# Substitutions in a minibinder against phenylalanyl-tRNA synthetase

The target was the alpha subunit of bacterial phenylalanyl-tRNA synthetase.

Target sequence: MQETGLEAELYFLNHYKNIKTFSNGHLKDMRLFGDGYDFYIQTNKQAFLVEVKGIRDKQGALRLTQKEYDQAQAYSHDYVLVVVLNLSEKPYLLSIANPLKHLEFKVCERKQKSILEYHLIGQIK

Starting binder sequence: SREALIREIERIERDKRVRERIGGKVGDRLKGASDEEVMRYIRAVAEHMTVEELVELLEHVKRYQ

This is the structural model for those sequences.
């Protein structure tokens, strides 16, 4: 089981209303639907597709699956990447709407599975 | 009941072929994990979901049987 991912998701669930964009939102849990995002948040103004990633330290690598990348591309400003950093100590949130506009990813093929992944160039911090 | 919904979702998703068709964390990201590990993740997430969310999830996973 990937404990870091679940920890980040739980932290987000307990704190997402601290993000101004989401403060009045109604959250639907989409983690088990397989659609390339974790949560759907409906606010008065719009709906957001949210993907949550966890990092134990104050910086680290990020990866997107093909489905996550495709949804980020399709939904652009309605797709929000939330990174929960510093999980080892006092976590905090970094929220990035339209992440493909603001972050650079390189495509990587997983050789044993012929599956593409998208790796952040550099580190999120 | 809420527990009944979770147990039915678990019954359907115990089939690895169903999980693979769904994809995401149960079918894509947790590849390499044992079936037991994946089923524990499914249960852990489902226990935090509302009844309405679980009803939608059940209808969703049934489509992949």

All structures and binding outcomes described here were predicted by computation, and none was measured in an experiment.

## Design 1: I22->M + A46->P

The pair I22->M + A46->P gave a poorer predicted binder than the starting sequence, which remained the template. In helix 2, M22 kept a backbone hydrogen bond to target K67 and reached target F33. In helix 3, P46 pressed against target L32, but binder I42 lost its contact there. Proline may have strained the helix, although its effect was not isolated.

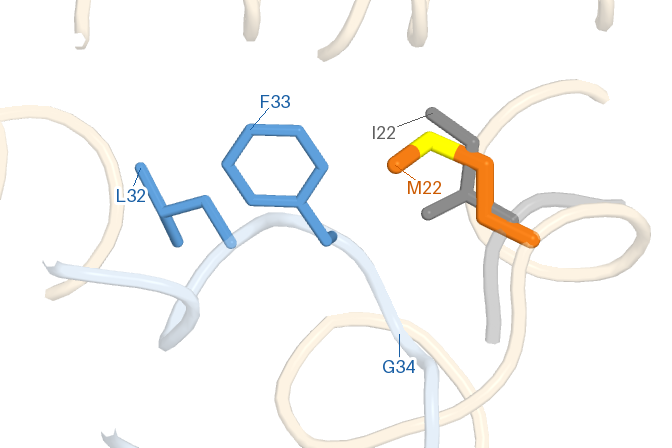
I22->M near target L32, F33 and G34, with the old side chain gray, the new one orange and target residues blue. The close-ups each come from a single predicted structure, whose polar contacts are dashed; only those that persist from model to model count as bonds in the text.

## Design 2: K31->E

K31->E came out ahead in the prediction and was carried into the template. The loop lysine had only grazed target K113 and I115, and the glutamate made no steady contact. However, binder R29 no longer lay close to the similarly charged target K53, so the gain may have reflected reduced repulsion around this loop.

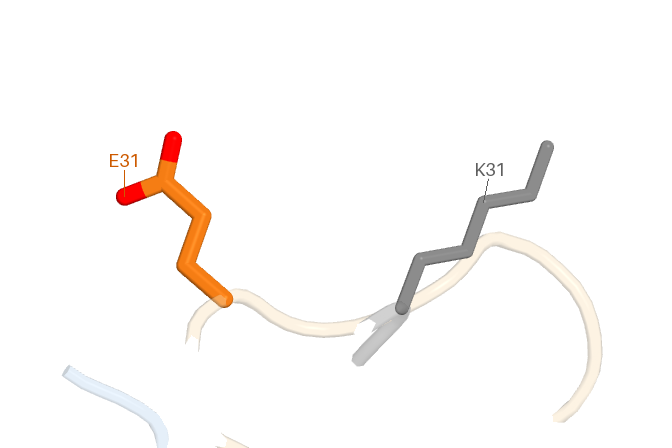
K31->E, with the old binder superimposed on the new pose.

## Design 3: V45->I

V45->I was expected to hurt binding. This helix 3 position still touched target R31 and L32 and now reached L6, but binder Y41 lost its hydrogen bond to target E9. The extra carbon may have disturbed the fit of the neighboring tyrosine.

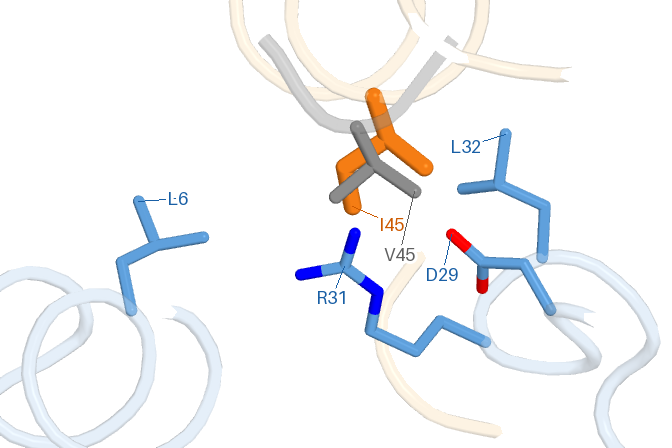
V45->I beside target L6, D29, R31 and L32.

## Design 4: V45->H + H60->Y

With V45->H + H60->Y, the design fell far behind in the prediction. H45 gained a hydrogen bond to target R31, and Y60 in helix 4 gained one to target D35. Meanwhile, binder Y41 and E53 lost their hydrogen bonds to the target, and binder I42 left target L32. The new polar contacts apparently could not make up for those displaced.

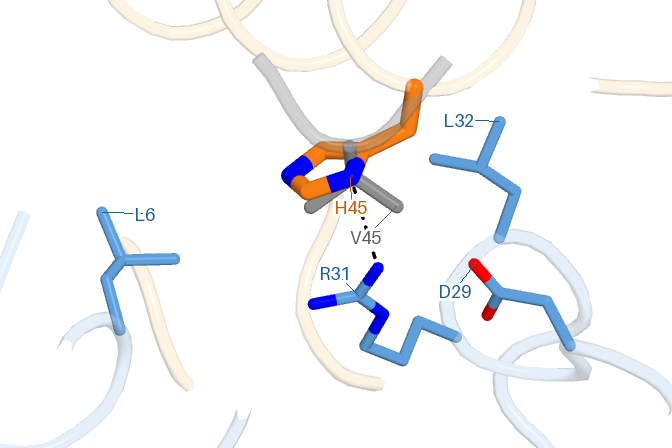
V45->H beside target L6, D29, R31 and L32.

## Design 5: A33->I

A33->I made a much poorer predicted binder. The loop alanine had brushed target Q2, whereas isoleucine found no steady partner. The binder shifted, and its I22 lost the backbone hydrogen bond to target K67. A branched side chain may have been incompatible with the loop's shape.

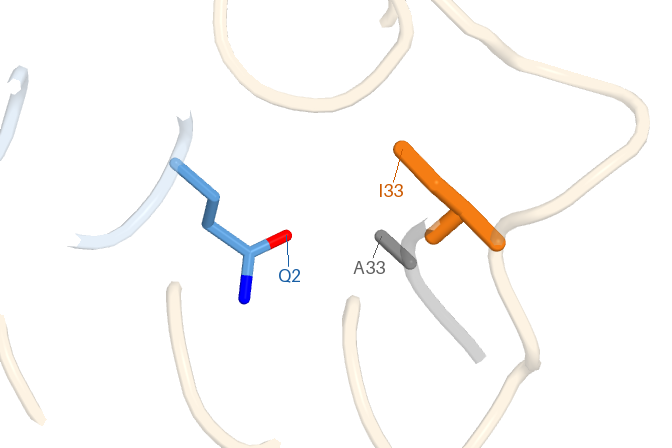
A33->I near target Q2.

## Design 6: L30->R + A33->V

Together, L30->R + A33->V were expected to hurt considerably. Both loop positions had lightly touched target Q2; now R30 rested against target M1, and V33 had no lasting contact. Again the binder shifted and lost its bond to target K67. The resemblance to design 5 suggested, without proving, that branching at position 33 was responsible.

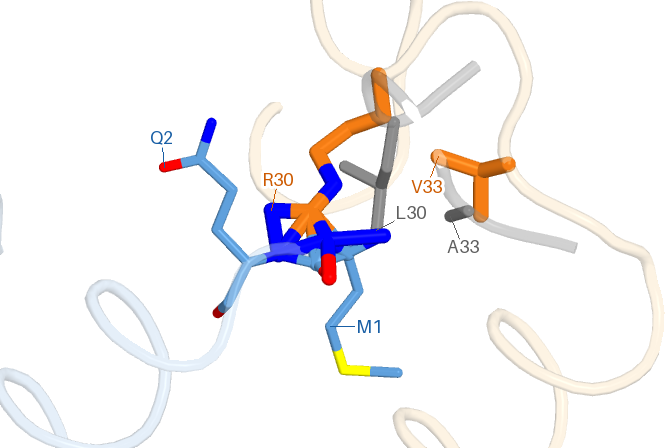
L30->R + A33->V near target M1 and Q2.

## Design 7: I22->M + E37->M

The prediction placed I22->M + E37->M far behind the template. The binder adopted a different pose, with M37 of helix 3 against target L6, while M22 lost the bond to target K67 and only skimmed target R31. New hydrophobic surface may have encouraged this alternative arrangement.

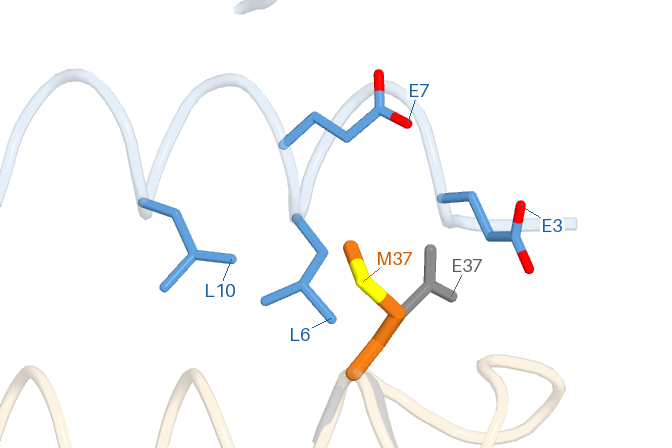
E37->M near target E3, L6, E7 and L10, with the old binder superimposed on the new pose.

## Design 8: E37->R + L57->E

A much poorer predicted binder resulted from E37->R + L57->E. It could not be placed reliably on the target, so its contacts were unknown. In the template, E37 was peripheral, whereas L57 in helix 4 lay against target L32 and F33. Burying a carboxylate against those nonpolar residues would plausibly be costly.

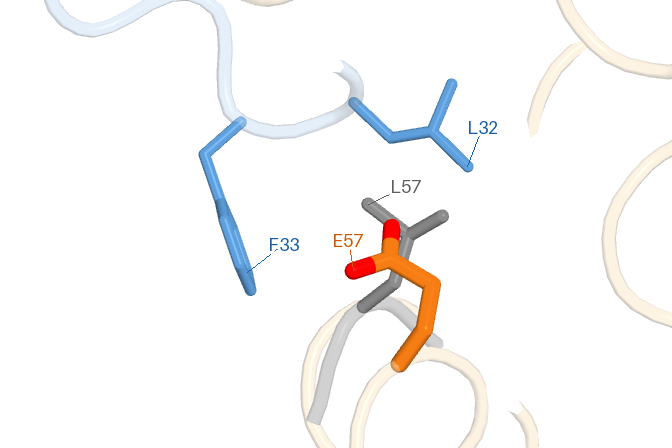
L57->E with target L32 and F33.

## Design 9: I42->F + E53->W

I42->F + E53->W came out behind in the prediction. F42 in helix 3 touched target L32, as isoleucine had. W53 in helix 4 kept the hydrogen bond to the backbone of target D29 and reached target M30 and F33, but binder E56 lost its salt bridge to target K28. That loss may have outweighed the added aromatic packing.

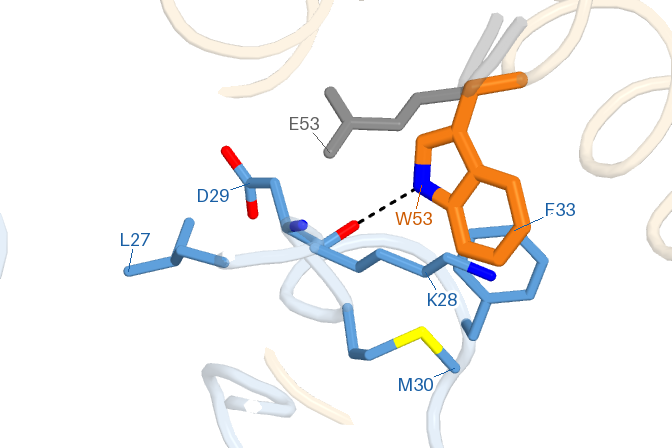
E53->W beside target L27, K28, D29, M30 and F33.

## Design 10: E37->S

E37->S left predicted binding essentially unchanged and was not adopted. Serine, like glutamate, made only glancing contact with target Q2, suggesting that this edge position needed neither length nor negative charge.

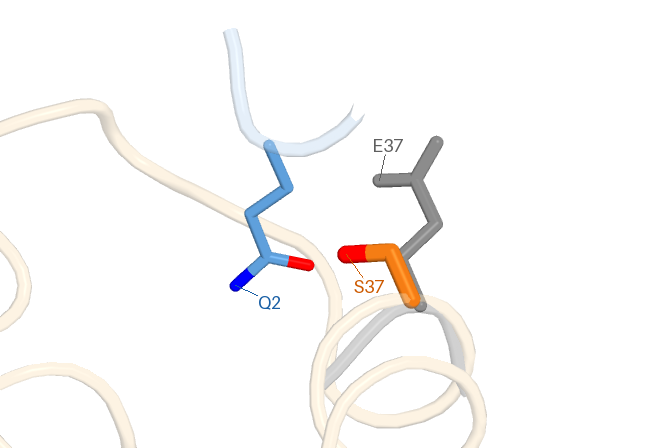
E37->S near target Q2.

## Design 11: I42->F + M49->Y

Combining I42->F + M49->Y was expected to hurt. The loop methionine had rested on target D29; tyrosine formed hydrogen bonds to the target backbone at D29, R31 and L32. Binder E53 lost its own bond to that backbone, perhaps through competition. F42 still touched target L32 but, as in design 9, could have shared the blame.

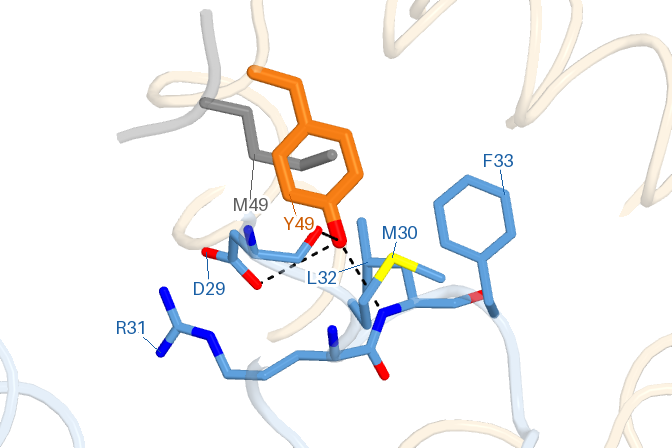
M49->Y along target D29, M30, R31, L32 and F33.

## Design 12: V26->Y + L30->R

V26->Y + L30->R finished about level in the prediction, so the template stood. V26 had scarcely reached target L32, whereas Y26 lay against it and hydrogen-bonded to its backbone. R30 had no steady partner. The two loop substitutions may have been individually neutral or may have offset each other.

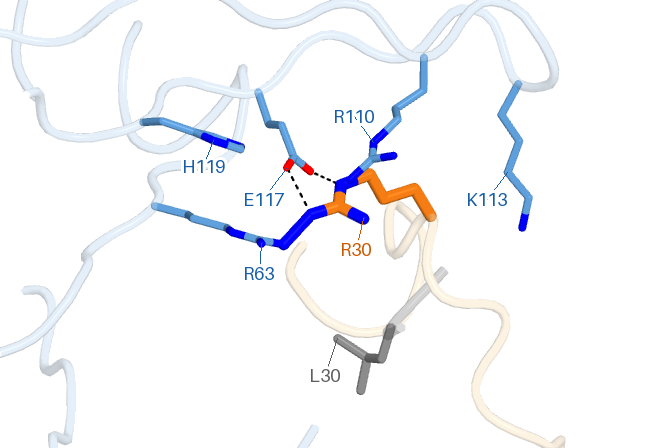
L30->R near target R63, R110, K113, E117 and H119, with the old binder superimposed on the new pose.

## Design 13: I22->F

I22->F produced a much poorer predicted binder. The backbone bond to target K67 survived, and the ring settled against target L32 and F33. Binder R29 gained a salt bridge to target E9, while binder E31 approached the like charge of target E117. These contacts did not readily explain so large a setback.

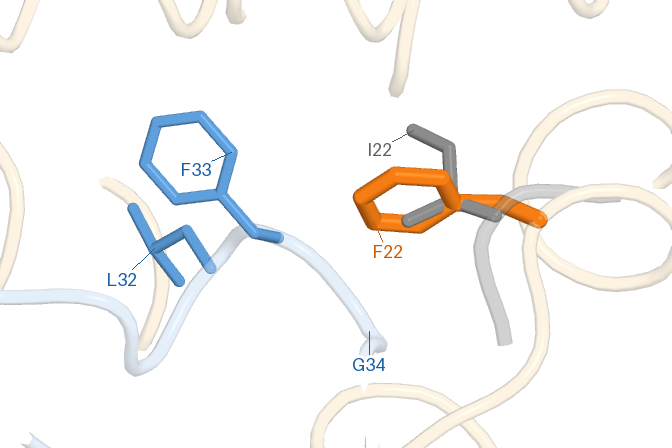
I22->F beside target L32, F33 and G34.

## Design 14: I22->D

I22->D was expected to hurt severely. Aspartate made no steady contact, the bond to target K67 disappeared, and the binder shifted. Its K25 surrendered the salt bridges with target E9 and D38 to binder R29. A charge probably suited this position poorly, given the hydrophobic target residues nearby.

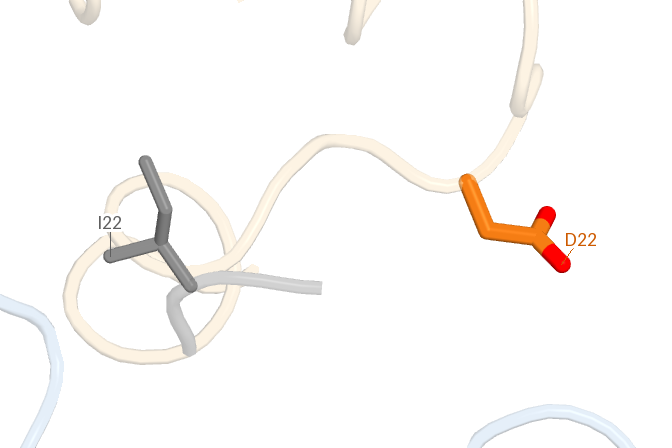
I22->D, with the old binder superimposed on the new pose.

## Design 15: I22->V

I22->V made little difference to predicted binding, and the template kept isoleucine. Valine preserved the backbone bond to target K67. Because phenylalanine had also preserved it, the bond alone seemed insufficient: position 22 apparently preferred a compact, beta-branched hydrophobic side chain.

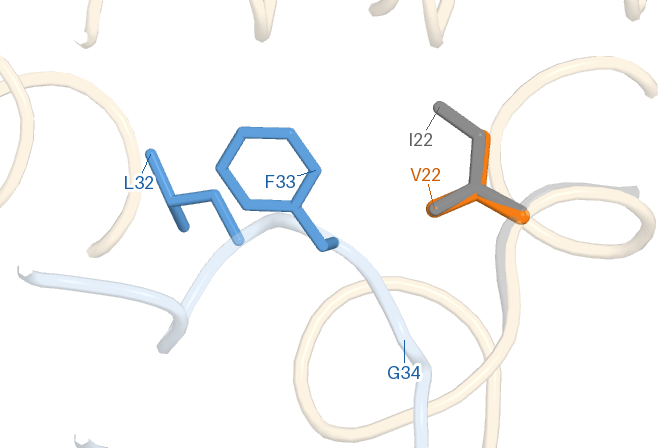
I22->V beside target L32, F33 and G34.

## Design 16: E13->F + H48->Q

E13->F + H48->Q gave a better predicted binder, which became the template. In helix 1, E13 had lacked a steady contact, whereas F13 reached target L32. In helix 3, Q48 replaced histidine's faint contacts with a hydrogen bond to target R31. Binder R29 also gained a backbone bond to target R110, although binder E53 neared the like charge of target D29. The nonpolar packing, the new hydrogen bonds or both could have accounted for the gain.

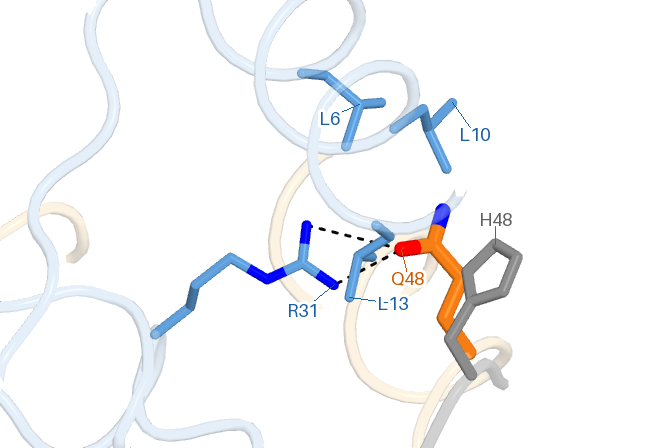
H48->Q near target L6, L10, L13 and R31.

## Design 17: L57->I

L57->I fell behind the new template in the prediction. Isoleucine still touched target L32 and F33, but binder Y41 lost its packing against target L32, as did binder E53 against target K28. Moving the branch closer to the backbone may have altered how the helices sat.

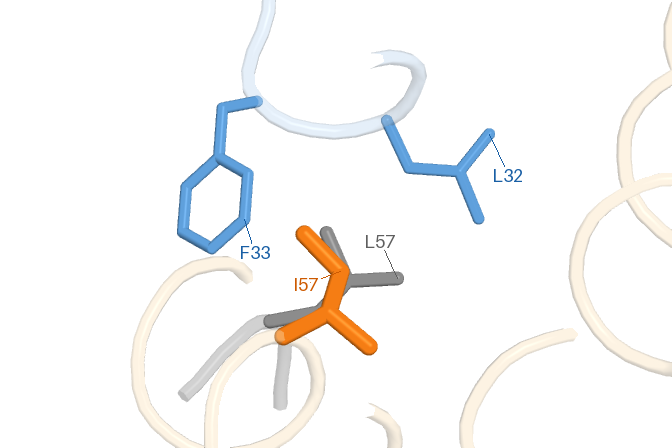
L57->I against target L32 and F33.

## Design 18: K25->V + Y41->W

The design carrying K25->V + Y41->W was a poorer predicted binder. Loop residue K25 had formed salt bridges with target E9, D38 and E51, whereas valine only touched target L32. W41 retained contact with target L6 and L32 but lost tyrosine's hydrogen bond to target E9. New salt bridges from binder D28 to target K53 and R63 apparently did not compensate.

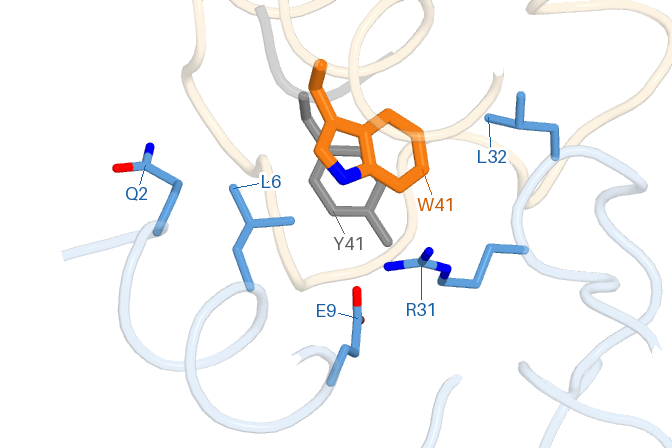
Y41->W near target Q2, L6, E9, R31 and L32.

## The resulting binder: E13->F + K31->E + H48->Q

Design 16 was the best overall. Carrying E13->F + K31->E + H48->Q, it was a much better predicted binder than the starting sequence. Its interface was modelled with confidence and included a salt bridge from binder E31 to target R63.

Final binder sequence: SREALIREIERIFRDKRVRERIGGKVGDRLEGASDEEVMRYIRAVAEQMTVEELVELLEHVKRYQ

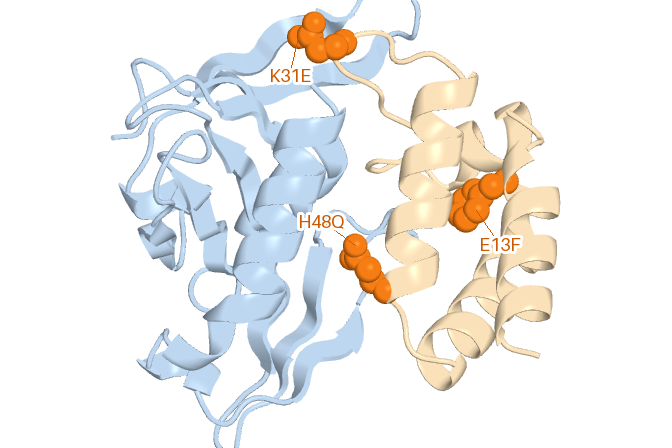
The final complex, with the target pale blue, the binder pale orange and the substituted side chains as orange spheres.

## What the predictions favored

The predictions favored hydrophobic cover over target L32 and F33, supplied by binder F13, Y41, I42, V45 and L57, with H60 also bonding to the backbone of target F33. Shape appeared to matter, since even V45->I and L57->I were expected to hurt. Binder position 22, whose backbone bonded to target K67, did best with isoleucine or valine.

Around this center, the favored binder offered complementary polar groups: K25 for target E9, D38 and E51, the Y41 hydroxyl for target E9, Q48 for target R31, E53 for the backbone of target D29, E56 for target K28, and E31 for target R63.

The predictions argued against phenylalanine or aspartate at binder position 22 and branching at 33. On the weaker evidence of paired substitutions, they also disfavored proline at 46, phenylalanine at 42, a negative charge at 57 and removal of the charge at 25. Larger side chains that added contacts while displacing established hydrogen bonds or salt bridges repeatedly came out behind.